# Side-chain substitutions in a minibinder for a deazaflavin-dependent oxidoreductase

The target is a nitroreductase family deazaflavin-dependent oxidoreductase from Micromonosporaceae, possibly a single domain of it.

Target sequence: MMLRLAGHAAFADLEHVGRRSGRIRHTPVRAFRVGDTVVVGLNFGPRSDWFKNITKAGSSRMLLGKEYLELGAPRIVPAEIGTQGIPSRPFRFALRYLARTKECVVLPIMMSRPVR

Starting minibinder: MEEEYDLDKLMQMYQENWVKYQKLAAKAKAAEKKTGDKEIKEILKELKKSMALLKKAAKNLDKDPIFYIDAVFALMPDADYLKDELELEMAKQ

This is the structural model for those sequences.
């Protein structure tokens, strides 16, 4: 049986460092670039492994679309604040998803470079 | 713009990850009982929370996919990562 989703962001590759091991990990996340930040839904709350890792490190990297991003310390904000600036028409499912989680993670972009 | 997911494949991914999490939780529980180690106890707590979320996602995947598909994909690599973290902490004992 096939499930169809429209209006969601594509998966980004979040690179994060294991908080005990120091090893580089990769987790697929739904992410949106909003100005000089990246917004990621916090659908599992603050208990997710990737969130704990980037919180401890204070930094992470992300392949988002055609950009490699170096990201700063994460902040948890209310979803209605963190989703300001996300276009509603192309992302209506993603915005409905974010509203249900109450909160999202905002990551400042410290450096951005194109994939080539 | 539109994504398609095979529900049978998603349920297979869930089942494979569920088995990984069950084995890890049993290993962490036994290690915590033996050592009383604080970090192992925290890993066990995280495993139990991830398992609860993964089970909820699988139960609701067909009727609320926009919310729960991401749980399957995000929690899948976490099993392997938490295994590495647990084994590191166990090696310290």
């Amino acid at each position: 049986m096939m499930l169809r989703l429209a209006g969601h962001a594509a998966f980004a590759d979040l690179e994060h460092v294991g908080r005990r091991s120091g090893r580089i990990r990769h987790t697929p996340v739904r992410a949106f670039r909003v100005g000089d930040t990246v917004v990621v839904g916090l659908n599992f709350g603050p208990r997710s492994d990737w969130f704990k890792n980037i919180t401890k490190a204070g930094s992470s990297r992300m392949l988002l679309g055609k950009e490699y991003l170096e990201l700063g310390a994460p902040r948890i904000v209310p979803a209605e604040i963190g989703t300001q600036g996300i276009p509603s028409r192309p992302f209506r499912f993603a915005l409905r998803y974010l509203a249900r989680t109450k909160e999202c993670v905002v990551l400042p972009i410290m450096m951005s470079r194109p994939v080539r | 713009m539109e994504e398609e997911y095979d529900l049978d494949k998603l349920m297979q991914m869930y089942q494979e990850n569920w088995v990984k999490y069950q084995k890890l939780a049993a290993k962490a529980k036994a290690a915590e009982k033996k050592t009383g180690d604080k970090e192992i106890k925290e890993i066990l707590k995280e495993l139990k929370k991830s398992m609860a979320l993964l089970k909820k996602a699988a139960k609701n995947l067909d009727k609320d996919p926009i919310f729960y598909i991401d749980a399957v994909f995000a929690l899948m690599p976490d099993a392997d990562y938490l295994k590495d973290e647990l084994e590191l902490e166990m090696a310290k004992q």

All structures and binding effects here are model predictions, and experiments might show otherwise.

## 1. E4→N + K49→E + A74→E

The binder's strand residue E4 pairs with the target's R4. K49, in helix 2, lies against target R47, and A74, in helix 3, against target F44.

The variant is predicted to gain affinity and becomes the current lead. N4 only grazes the target, but E49 forms a salt bridge with R47, and E74 reaches target T27, F44 and W50, hydrogen-bonding to W50. Charge reversal and fuller packing plausibly both help, though neither is tested alone.

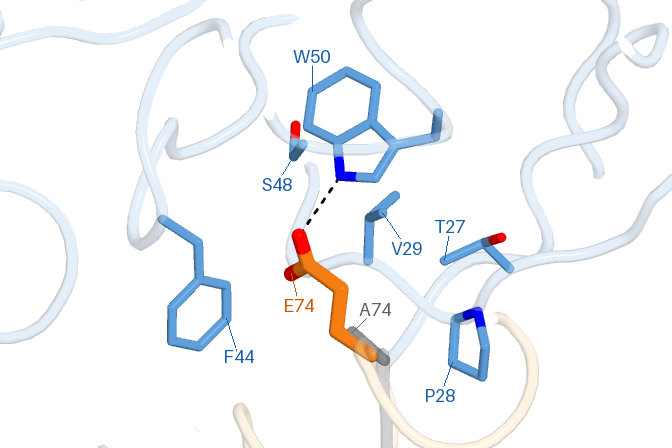
A74→E near target T27, F44 and W50, with the old side chain gray, the new one orange and target residues blue. Only one of the repeated predictions is pictured each time, with dashes for its possible hydrogen bonds; only those that persist from model to model count as bonds in the text.

## 2. L7→V

L7, in binder helix 1, touches target M1 and L3 and makes a backbone hydrogen bond with M1.

The substitution leaves the modelled complex about as stable and is not kept. Valine preserves these contacts, so a smaller hydrophobic side chain apparently suffices.

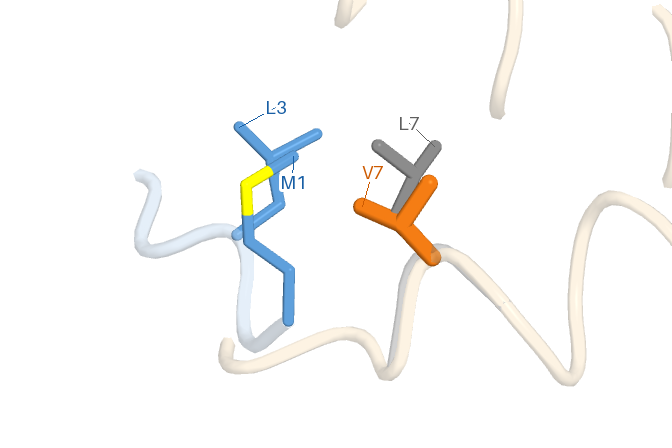
L7→V beside target M1 and L3.

## 3. A71→D + E74→Y + E89→D

In binder helix 3, A71 and E74 both meet target F44, E74 also bonds to target W50, and E89 touches target R20.

So edited, the binder is expected to bind far less strongly, and the lead stands. No reliable arrangement emerges. A carboxylate pressed against F44 or a tyrosine too bulky for its site could be responsible.

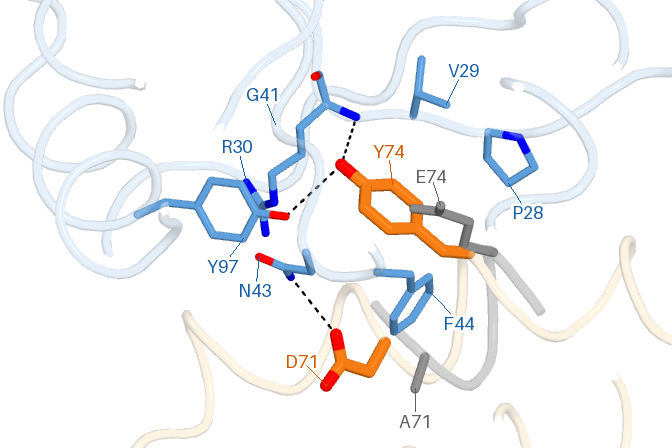
E74→Y and A71→D near target V29, R30, N43 and F44.

## 4. E3→M + L7→V + F73→L

The binder's strand residue E3 pairs with the backbone of target L5 and forms a salt bridge with target R30. L7 contacts target M1 and L3; F73, in helix 3, contacts target F11 and P28.

With these substitutions, the predicted grip stays about the same, and none is kept. M3 gives up the salt bridge but retains the backbone bond, V7 behaves as before, and L73 touches only F11. The E3 charge and the F73 ring both appear dispensable.

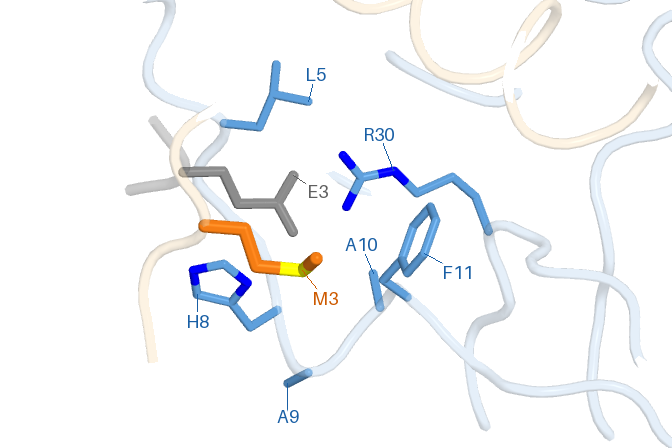
E3→M near target L5, F11 and R30.

## 5. Y5→Q + I43→T + A71→M

Binder Y5 pairs its backbone with target L3 and rests against target L5. I43, in helix 2, lies along target R20, and A71 faces target F44.

Computed binding deteriorates sharply against the current lead, which is retained. The model cannot place this variant with confidence. Polar replacements at 5 and 43 may weaken packing, while methionine may crowd F44.

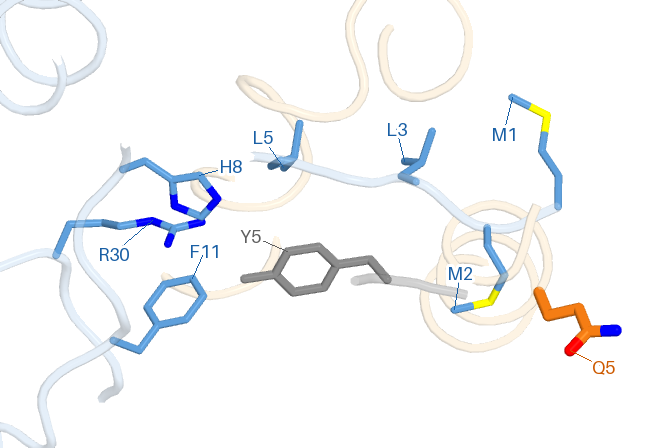
Y5→Q, overlaid on the earlier design's pose, near target L3, L5, F11 and R30.

## 6. E3→T + D70→N + Y81→L

Binder E3 and D70 both pair with target R30. D70, in helix 3, also bonds to target N43 and touches F11 and Y97. Further along, Y81 lies against target R25 and H26, hydrogen-bonding to the H26 backbone.

The variant is predicted to lose much of its affinity and is set aside. T3 keeps only the backbone bond. N70 hydrogen-bonds to R30 and touches target F44, but loses the salt bridge and N43, while L81 retains only R25. Since step 4 tolerates losing the E3 charge, suspicion falls on positions 70 and 81, or on stripping R30 of both acidic partners.

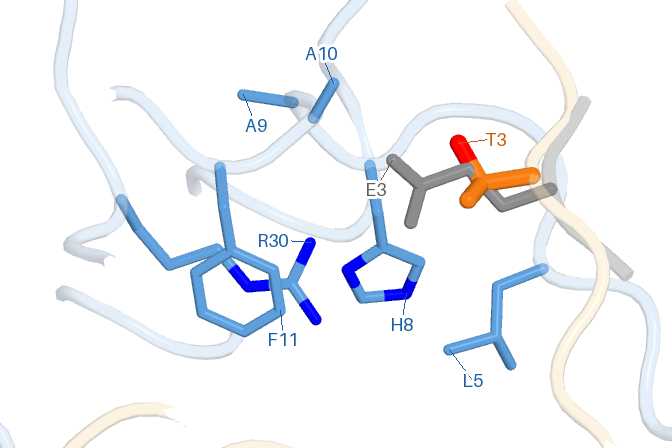
E3→T near target L5, F11 and R30.

## 7. E42→M

E42, in binder helix 2, sits at the fringe of target R20, R47 and K52.

Predicted stability is essentially unchanged, and the lead stays. M42 merely brushes R20, suggesting that this position contributes little.

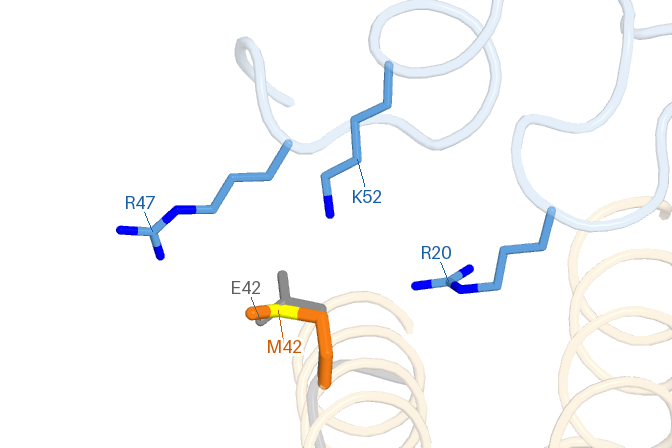
E42→M near target R20, R47 and K52.

## 8. E42→I + E46→V + E49→Y

Along binder helix 2, E42 is peripheral, E46 forms salt bridges with target R19, R20 and K52, and E49 pairs with target R47.

If these substitutions are made, the binder is expected to bind much more weakly, so they are dropped. No dependable pose is found. Removing so much negative charge opposite a basic surface is the likely cause, with 46 and 49 more suspect than the tolerant position 42.

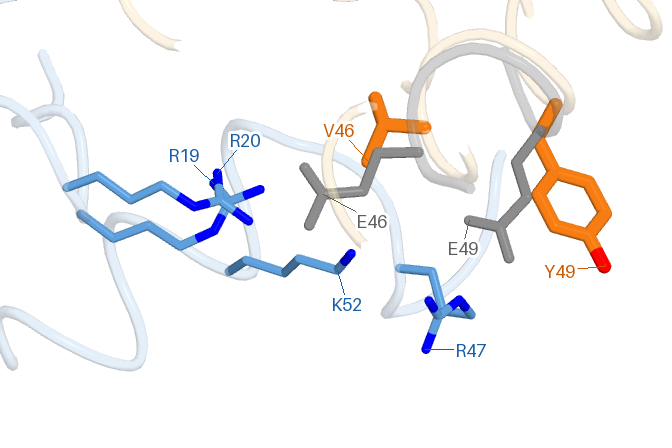
E46→V and E49→Y, overlaid on the earlier design's pose, near target R19, R20, R47 and K52.

## 9. E85→L

E85, late in binder helix 3, forms salt bridges with target R20 and R25. It also hydrogen-bonds to the target's S21 side chain and to the backbone of R20 and S21.

With leucine here, the predicted hold loosens drastically, and the lead is unchanged. The binder no longer docks convincingly. This lone substitution shows that the position matters, probably because leucine offers neither charge nor hydrogen-bond acceptors to a very polar loop.

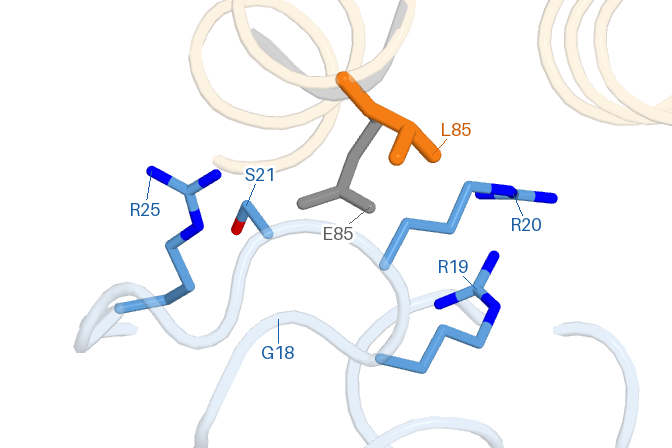
E85→L, overlaid on the earlier design's pose, near target R20, S21 and R25.

## 10. I43→D + L75→W + E85→L

Binder I43 touches target R20, L75 in helix 3 touches target F44, and E85 engages target R20, S21 and R25.

Modelled binding falls far below that of the current lead, which stands. The placement is again uncertain. E85→L is enough to cause such a loss, so little can be concluded about its companions.

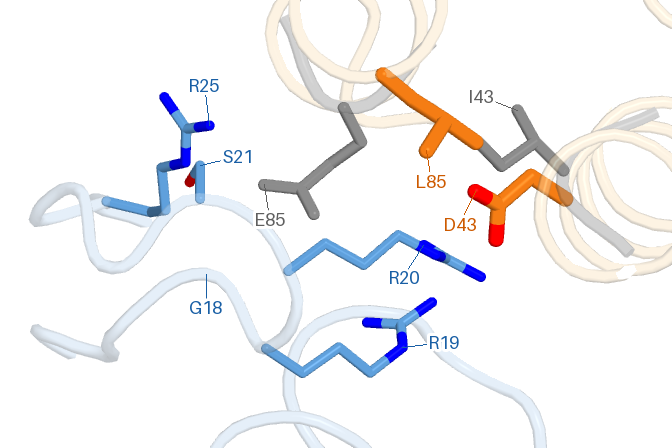
E85→L and I43→D, overlaid on the earlier design's pose, near target R19, R20, S21 and R25.

## 11. D70→Y + Y81→Q + D84→Q

On binder helix 3, D70 engages target R30 and N43, Y81 meets target R25 and H26, and D84 forms salt bridges with target R23 and R25.

This variant is predicted to suffer a large loss of affinity and is discarded. It has no trustworthy pose. As in step 6, both the acid at 70 and the ring at 81 are gone, so their roles remain entangled; neutralizing 84 may add to the cost.

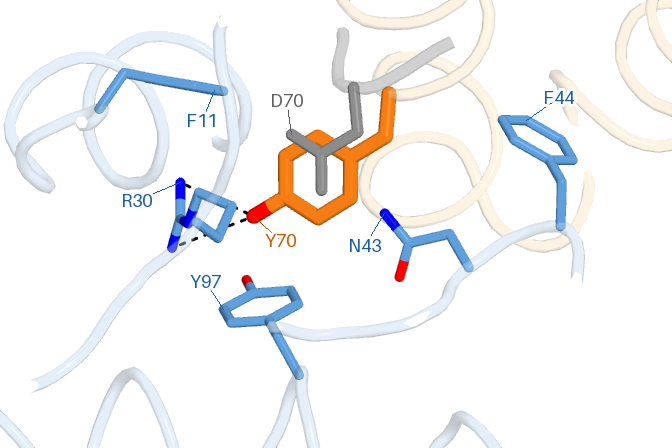
D70→Y near target F11, R30, N43, F44 and Y97.

## 12. E39→Q

E39, in binder helix 2, forms a salt bridge with target R20.

The computed complex is about as stable as before, and the substitution is not adopted. Q39 hydrogen-bonds to R20 instead. That may be enough because binder E46 and E85 still supply countercharge.

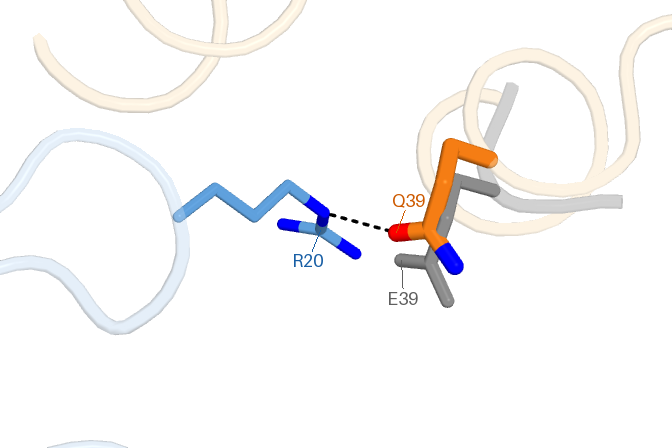
E39→Q beside target R20.

## 13. L53→W + D70→W + D78→H

L53, in binder helix 2, touches target F44, and D70 pairs with target R30. D78, in helix 3, bonds to target T27 and the W50 backbone, close to the like charge of target D49.

Carrying these substitutions, the binder is expected to bind far less strongly, and the lead remains. No well-defined complex is obtained. The tryptophans may overfill the region around F44, and the D70 salt bridge is again forfeited, but no single cause is isolated.

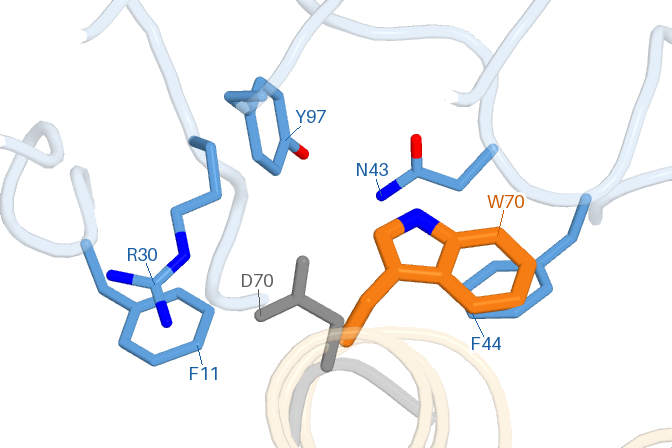
D70→W, overlaid on the earlier design's pose, near target F11, R30, N43, F44 and Y97.

## 14. E42→D

Binder E42 makes only glancing contact with target R20, R47 and K52.

With aspartate in its place, the predicted hold is much the same, and E42 stays. D42 gains a salt bridge with R20, while binder L88 loses contact with that arginine. Another acid apparently adds little where R20 already has partners.

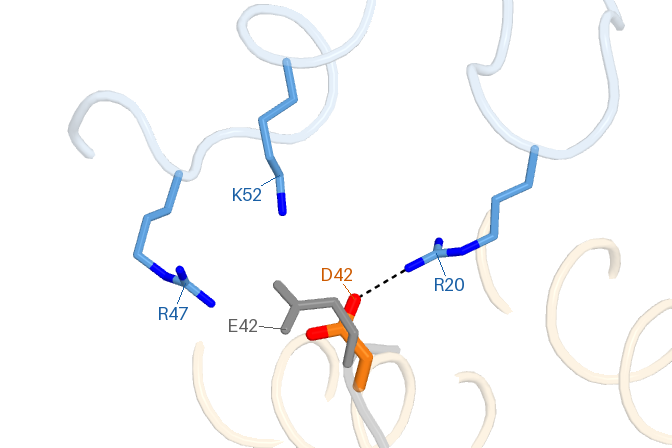
E42→D near target R20, R47 and K52.

## 15. I69→V + E85→D + L88→E

In binder helix 3, I69 touches target F11, E85 bonds to target R20, S21 and R25, and L88 rests against R20 and S21.

Predicted binding improves, and this variant becomes the current lead. V69 contacts target L5 as well as F11. D85 keeps the salt bridges with R20 and R25 but sheds the hydrogen bonds to the loop, and E88 only skims S21 and target R23. Read with step 9, this suggests that charge is what matters at 85. The contacts do not clearly explain the gain, though extra negative charge near the arginines may help.

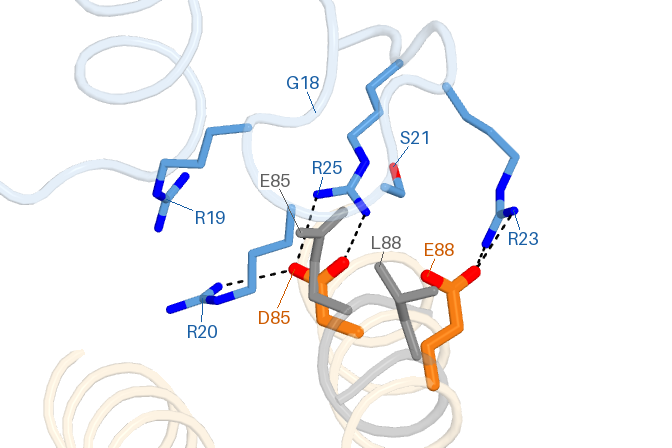
E85→D and L88→E near target R20, S21, R23 and R25.

## 16. D84→E

In the current lead, binder D84 has only marginal contact with target R23.

The D84→E variant is predicted to gain affinity and takes over as the current lead. E84 forms a salt bridge with target R25, probably because its extra methylene brings the carboxylate within reach.

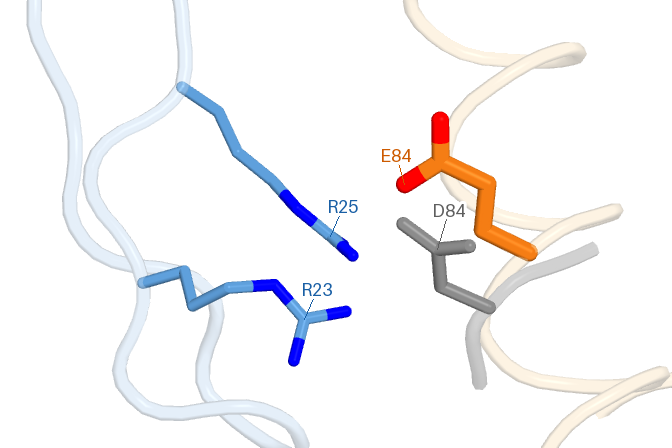
D84→E near target R23 and R25.

## 17. M1→F + E3→F + D78→E

The binder's M1 and E3 make backbone bonds with target G7 and L5, respectively, and E3 pairs with target R30. D78 lies among target T27, D49 and W50.

Together the substitutions leave predicted stability about the same, and none is kept. The pose shifts: F1 and F3 now bond to the backbone of target F11 and A9, binder Y5 and L7 lose their backbone pairing, and E78 forms a salt bridge with target R47. New contacts seem to offset those lost.

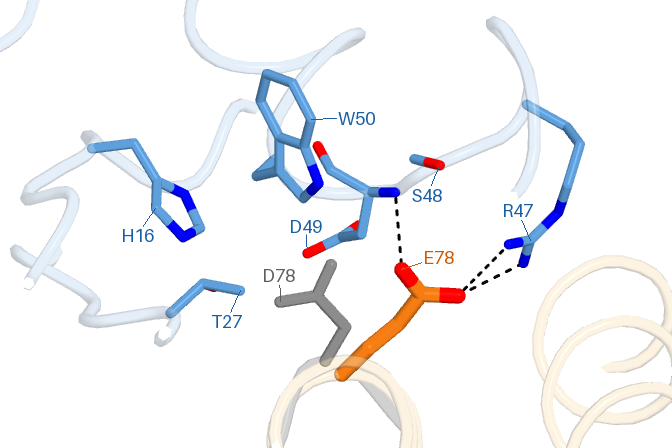
D78→E near target T27, R47, D49 and W50.

## What the target wants from a binder

The best design comes from step 16 and is predicted to bind far better than the start. It carries E4→N + K49→E + I69→V + A74→E + D84→E + E85→D + L88→E.

Final minibinder: MEENYDLDKLMQMYQENWVKYQKLAAKAKAAEKKTGDKEIKEILKELKESMALLKKAAKNLDKDPIFYVDAVFELMPDADYLKEDLEEEMAKQ

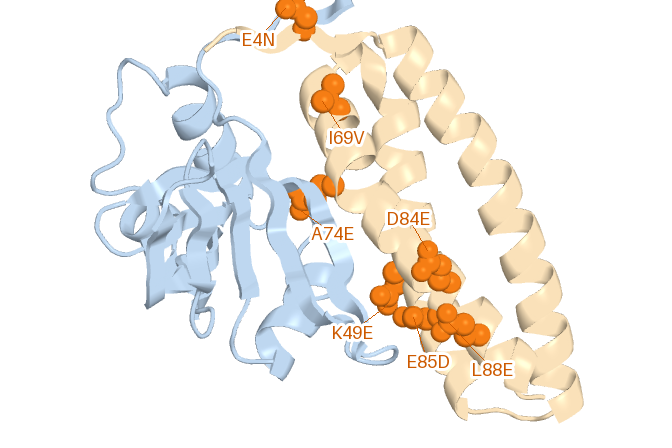
The final complex, target pale blue and binder pale orange, with side chains that differ from the start as orange spheres.

Above all, the predictions favor acids facing the target's basic residues. The clearest cases are binder position 85, where glutamate or aspartate pairs with target R20 and R25, and 84, where the longer glutamate is preferred. In the final model, binder E88 also reaches target R23. Grouped substitutions support keeping binder E46 opposite R19, R20 and K52, E49 opposite R47, and D70 opposite R30 and N43.

They also favor a close fit around target F44, supplied by binder A71, E74 and L75, with E74 bonding to target W50. Binder Y81 meets target R25 and H26, V69 and F73 cover target F11, and the binder's N-terminal strand pairs with the target's through backbone bonds. The evidence for these features is less direct.

There is latitude at binder positions 3, 7, 39, 42 and 73, where the computed effects of most substitutions tried are neutral or confounded with other changes. The predictions argue against leucine at 85, against stripping the acids from helix 2 and, more tentatively, against neutralizing 70 or placing larger side chains beside target F44.